The surface we are looking at is a stretch of helices on an LXG domain-containing protein from Lactococcus, where leucines, alanines and a phenylalanine lie among polar and charged side chains. A 70-residue minibinder covers it, mainly with its second and third helices.

The target: MKIKDNYERLQVRAGIDNVEKSLFETRTHLSGAISRTNFGSSGSKELQEAHTAFKAVDGLLYEATRELRDIEDMF

The starting binder: MSESSKELEKKIEEEFDEIIKEAEKDPGMSKEGLLAKIAIKAVKLIKEAKSIDEKKIILKLFLKKFNKIA

Predicted starting complex, target first:
Amino acid sequence: MKIKDNYERLQVRAGIDNVEKSLFETRTHLSGAISRTNFGSSGSKELQEAHTAFKAVDGLLYEATRELRDIEDMF
Amino acid sequence: MSESSKELEKKIEEEFDEIIKEAEKDPGMSKEGLLAKIAIKAVKLIKEAKSIDEKKIILKLFLKKFNKIA
Repeated sequence: MKIKDNYERLQVRAGIDNVEKSLFETRTHLSGAISRTNFGSSGSKELQEAHTAFKAVDGLLYEATRELRDIEDMF
Repeated sequence: MSESSKELEKKIEEEFDEIIKEAEKDPGMSKEGLLAKIAIKAVKLIKEAKSIDEKKIILKLFLKKFNKIA
């Protein structure tokens, strides 16, 4: 897709910036949650499952952040 | 997107909203516990997703729900 005028480019860029902010805020909260659940085999089964899930989603958001930067470079 | 994409998004949002609704009924549910359930659901949905477009919708909704609670 080719952005045809400057106003449309600015609107797309603003939307990308909002998503990047949301990703950063979420990953900041996940960092804390990962730290607070990091008890290894000493944690309950439920605590271990929560820790694993937080790490998994953080990894997915990391990959999403990388993809979004590639898209941003087009604008 | 398409009408089917909007139906998919609504269906996935209901999955997250059901977890939140159940947590509101549980006086012993902590914020951390709820966030963990949201994260666990997101991972499960992504593993079951049949397309990249579905995975993107799941991540979008995860971000929305997680940030509102966290």

Every structure and every verdict on binding here is computed, and none is measured. At each step we compare a variant with the working design, the best one so far.

## Step 1: Position 32

E32→L, in the binder's second helix, gives a better predicted binder. The glutamate forms a salt bridge with target R36, whereas leucine rests against target A33, R36, T37 and F54. Binder F66 also reaches F54. Covering this partly nonpolar patch seems worth more than the charge pair, and we keep the leucine.

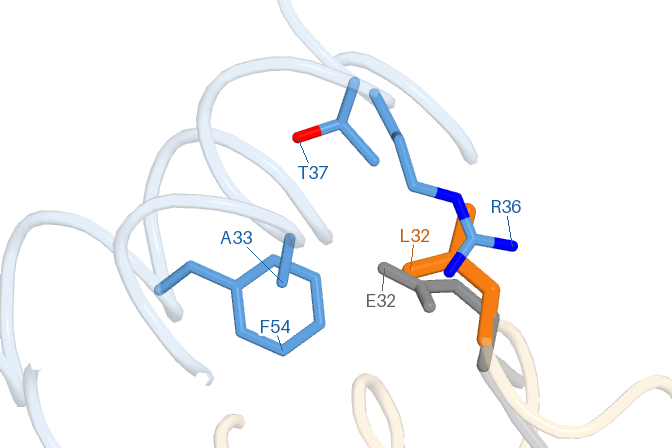
E32→L beside target A33, R36, T37 and F54, with the old side chain gray, the new one orange and the target's residues blue. Dashes in these pictures mark polar contacts in a single prediction; a bond that most other predictions lack is treated as absent in the text.

## Step 2: Positions 8 and 60

The calculation favors L8→V + K60→L, and both carry forward. Position 8, in helix 1, has no lasting contact with the target either way. In helix 3, the lysine has none either, while leucine grazes target V19. So faint a contact hardly explains the gain.

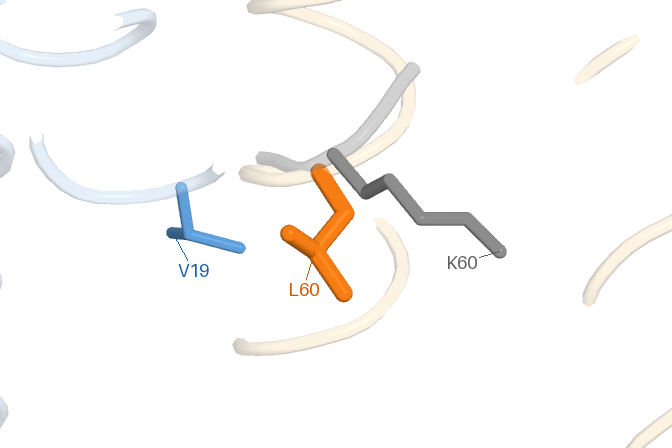
K60→L near target V19.

## Step 3: Position 32

With L32→R, we get a far poorer predicted binder. Arginine still lies against target R36 and F54, but gives up A33 and T37. It also puts its positive charge near that of R36, so repulsion probably compounds the lost packing.

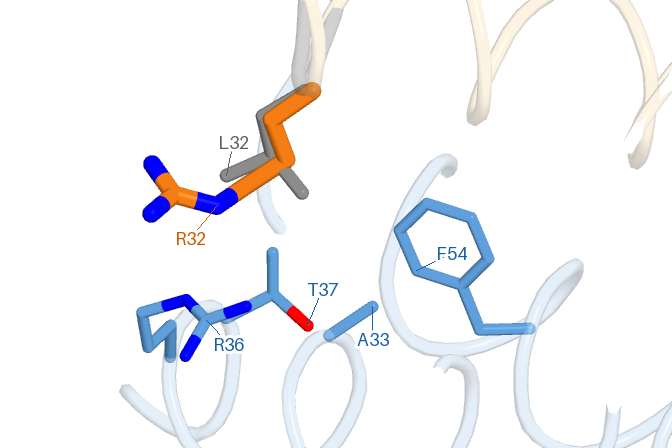
L32→R with target A33, R36, T37 and F54.

## Step 4: Position 63

L63→Y, in helix 3, is strongly disfavored by the calculation. Leucine sits against target L23, T26 and L61. Tyrosine retains the first two and adds a hydrogen bond to target S22, but loses L61, which binder L59 now meets. The ring may be too bulky for this spot, whatever its hydroxyl gains.

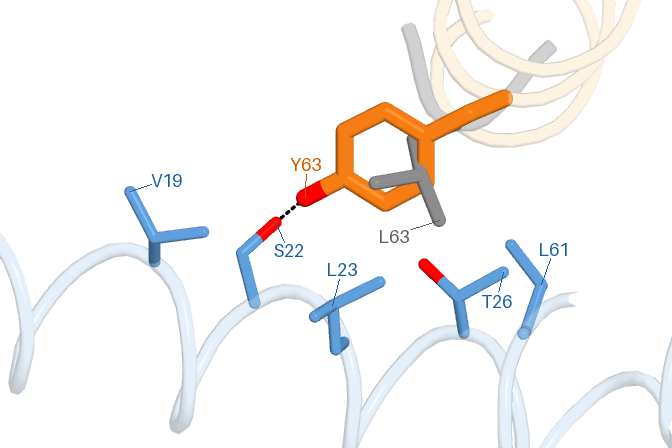
L63→Y among target V19, S22, L23, T26 and L61.

## Step 5: Positions 43 and 59

V43→I + L59→A makes a much poorer predicted binder. In helix 2, isoleucine presses on target A56 and V57, which valine only brushes. But alanine at 59, in helix 3, loses the leucine's contact with target L60, and binder I46 lets go of it too. Uncovering that leucine could be the cost, though the two mutations cannot be separated.

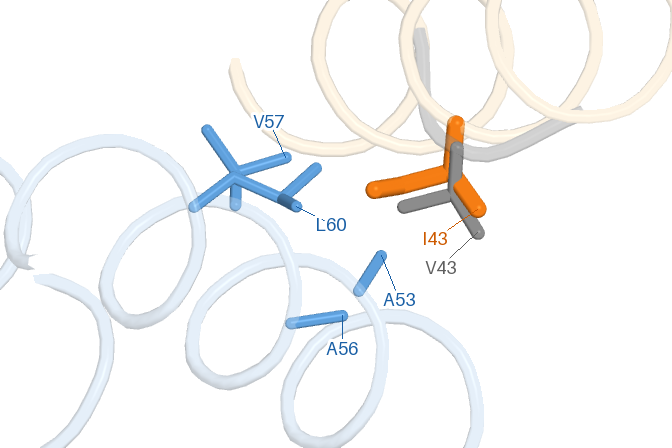
V43→I with target A53, A56, V57 and L60.

## Step 6: Positions 40 and 63

I40→N + L63→S leaves the prediction about level, so the working design stands. In helix 2, asparagine only skims target E49 and A53, where isoleucine packs. Serine gives up target L23 and L61 but hydrogen-bonds to T26 and the backbone of S22. Nearby, binder L59, F62 and N67 pick up target L61, T26 and E25, respectively. Gains and losses may cancel.

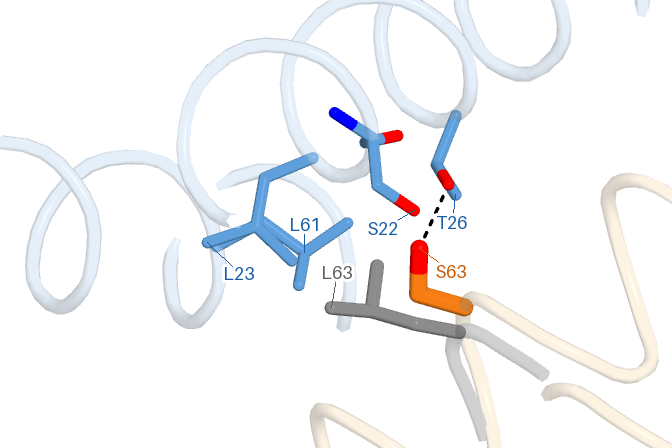
L63→S with target S22, L23, T26 and L61.

## Step 7: Positions 32 and 36

The calculation comes down heavily against L32→D + A36→F, and cannot place the binder reliably. In the working design, binder A36 fits against target A50 and F54, where a ring might lack room. Aspartate, meanwhile, removes the leucine's nonpolar surface. Either could be responsible.

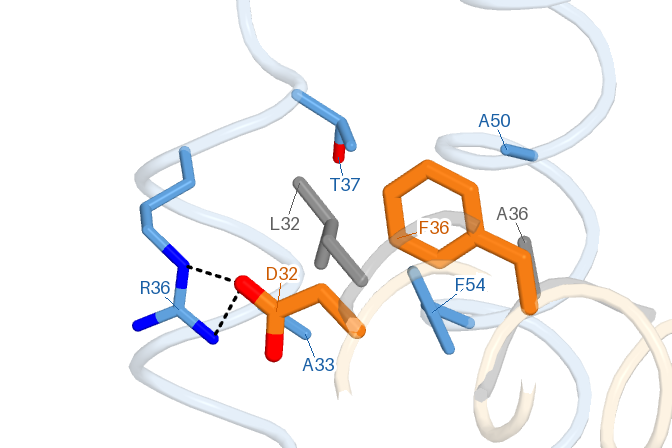
L32→D + A36→F with target A33, R36, T37, A50 and F54.

## Step 8: Positions 43 and 70

V43→A + A70→L yields a far poorer predicted binder, with no trustworthy docked arrangement. The valine lightly touches target A53, A56 and V57, and the binder's last residue, A70, leans on target H29. One side chain shrinks and the other grows, but we have no new contacts to tell us which matters.

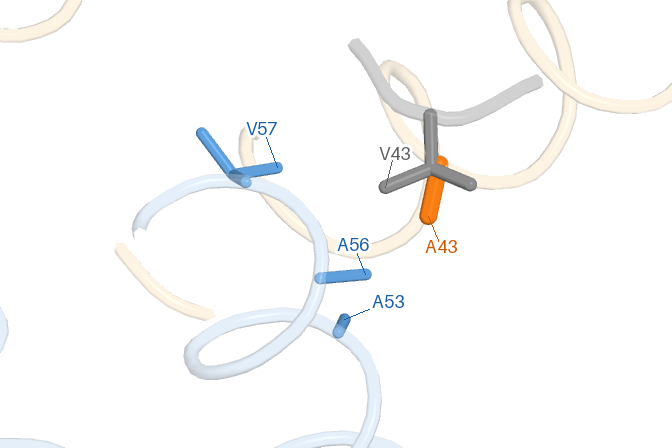
V43→A with target A53, A56 and V57.

## Step 9: Positions 56 and 63

K56→L + L63→A is favored, and becomes the working design. In helix 3, leucine at 56 just reaches target A64, where lysine makes no stable contact. Alanine at 63 retains only target T26, yet binder L59, F62 and N67 gain the same contacts they did with serine. A small residue here plausibly lets its neighbors settle closer, although the new leucine may share the credit.

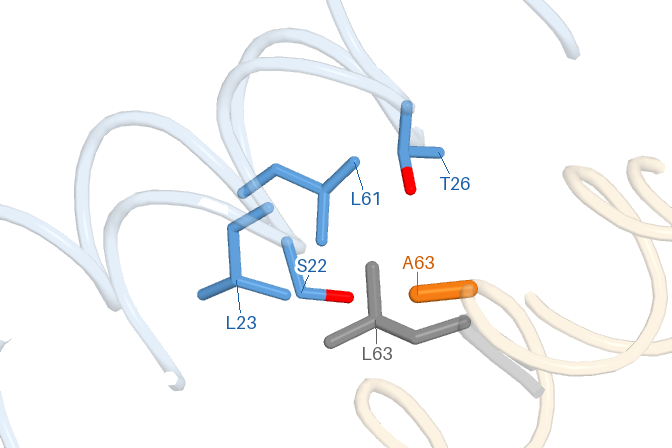
L63→A with target S22, L23, T26 and L61.

## Step 10: Positions 46 and 52

From I46→V + I52→R comes a better predicted binder, and we keep both. Valine, in helix 2, preserves the contact with target L60. In helix 3, isoleucine hardly meets target E67, whereas arginine forms a salt bridge with it. Binder L60 also gains target L23, and binder N67 a hydrogen bond to target S22. The charge pair is a likely contributor, but is not tested alone.

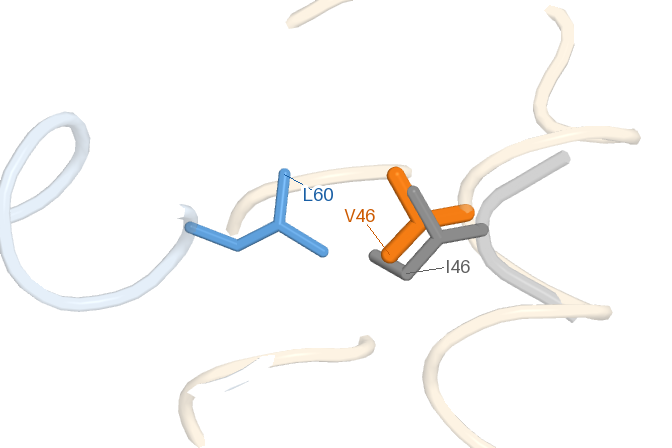
I46→V beside target L60.

## Step 11: Positions 32 and 42

L32→Y + A42→R is sharply disfavored, and the binder's position becomes uncertain. Tyrosine may crowd the patch that leucine covers beside target F54. In the same helix, arginine puts a long, charged chain where alanine grazes target V57, a nonpolar partner. Both explanations are conjecture.

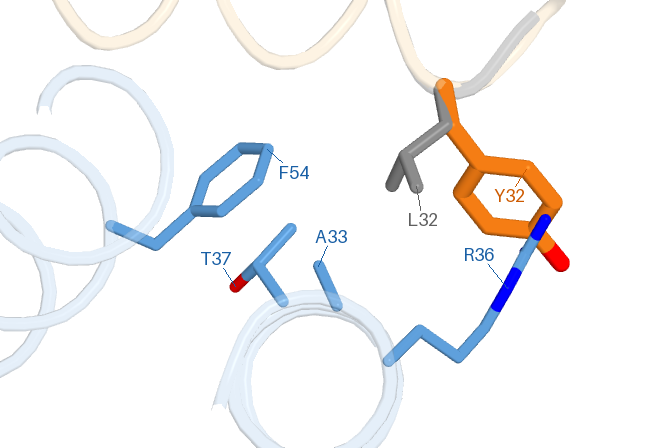
L32→Y, laid onto the earlier design's pose, with target A33, R36, T37 and F54.

## Step 12: Position 62

F62→Y, in helix 3, produces a poorer predicted binder. The ring keeps target V57 and L61 but loses T26. Binder F66 also leaves target F54, and binder N67 loses hydrogen bonds to target S22 and the backbone of T26. The added hydroxyl apparently fits badly enough to disturb its neighbors.

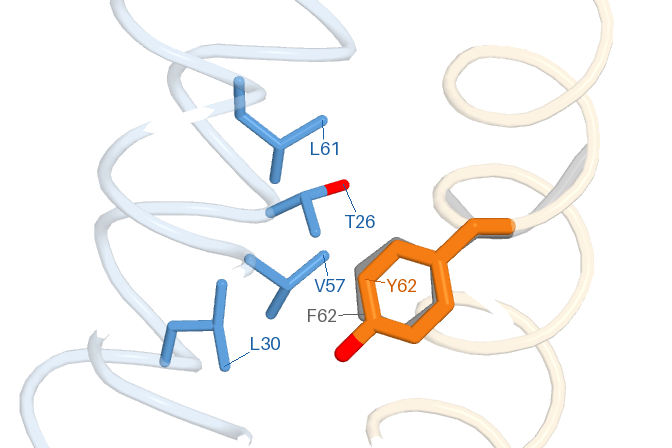
F62→Y among target T26, L30, V57 and L61.

## Step 13: Positions 40 and 46

The calculation is largely indifferent to I40→T + V46→A, and we leave it behind. Threonine drops target E49 and only brushes A53, while alanine loosens the contact with target L60. The binder's R52 salt bridge and an N67 hydrogen bond to target S22 also go. Binder V43 settles onto target A56 and V57, perhaps compensating.

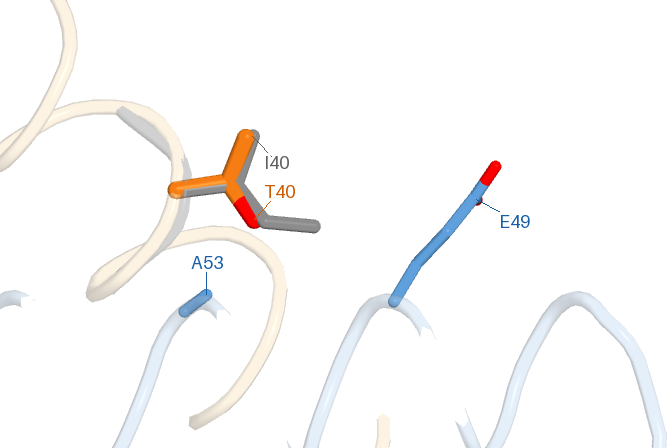
I40→T beside target E49 and A53.

## Step 14: Positions 21 and 68

K21→E + K68→A is neither favored nor disfavored to any real degree, and is not kept. These positions, in helices 1 and 3, make no persistent contact with the target before or after. Binder N67 loses a hydrogen bond to target S22, with little apparent consequence.

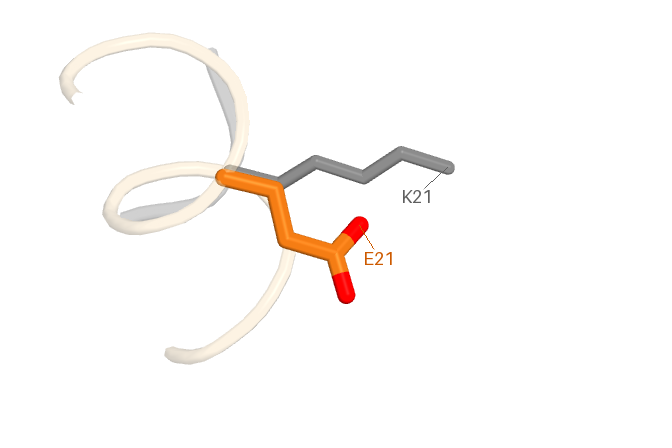
K21→E, with no target residue close enough to be drawn.

## Step 15: Positions 36 and 59

For A36→Q + L59→Y, the result is a much poorer predicted binder. Glutamine still meets target A50 and F54, and tyrosine adds target A64 to L60 and L61. Binder A39 and V43 gain contacts too, but binder L32 loses target A33 and R36, and binder I40 loses target E49. The extra bulk at either position may shift helix 2.

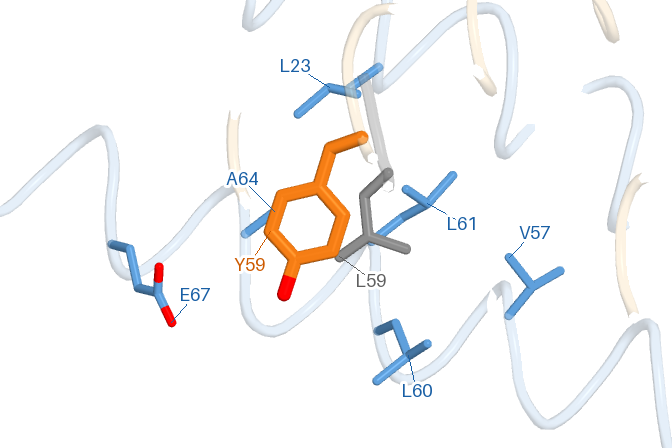
L59→Y with target L23, V57, L60, L61, A64 and E67.

## Step 16: Position 59

L59→I is about as good a predicted binder as the working design, which stays unchanged. Isoleucine covers target L60 and L61 just as leucine does. Binder A39 gains target V57, while binder F62 loses target T26. Either of these similarly sized aliphatic side chains seems to suit the site.

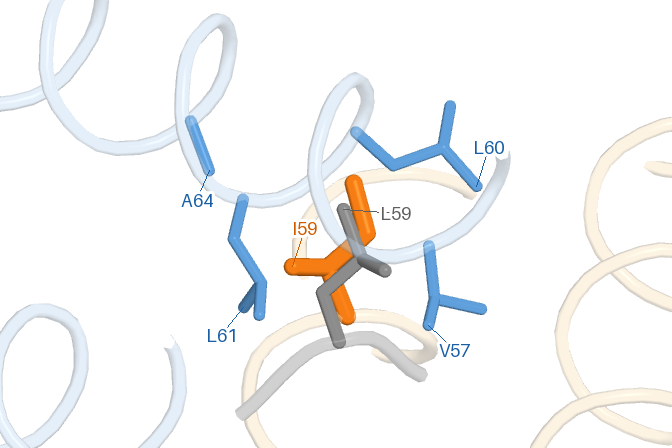
L59→I with target V57, L60, L61 and A64.

## What this target wants

The best design is the one from step 10, carrying L8→V + E32→L + I46→V + I52→R + K56→L + K60→L + L63→A. It is a far better predicted binder than the start, and its interface is modelled with confidence.

Its sequence: MSESSKEVEKKIEEEFDEIIKEAEKDPGMSKLGLLAKIAIKAVKLVKEAKSRDEKLIILLLFAKKFNKIA

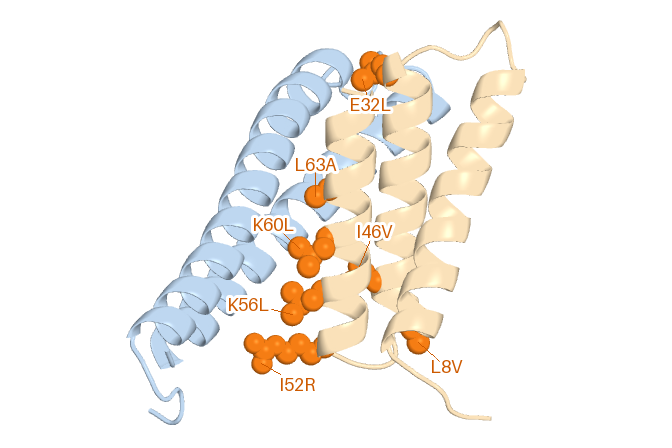
The whole final complex, with the target pale blue, the binder pale orange and the side chains that differ from the start as orange spheres.

On the binder's helix 2, the predictions favor nonpolar packing around target F54: leucine at 32, supported by L35 and small alanines at 36 and 39. Positions 40 and 46 appear more forgiving.

On helix 3, they favor leucine or isoleucine at 59, against target L60 and L61, and phenylalanine at 62. Binder F66 and the hydrogen-bonding N67 gather around target T26, though neither is varied. Alanine at 63, leucines at 56 and 60, and arginine at 52 facing target E67 all belong to favored pairs of mutations, so their individual worth is less certain.

The predictions argue against arginine at 32, beside target R36, and against tyrosine at 62 or 63. Enlarging 36 or changing 43 also fares badly, though only in combinations. Above all, they favor side chains that fit their space and leave their neighbors' contacts intact.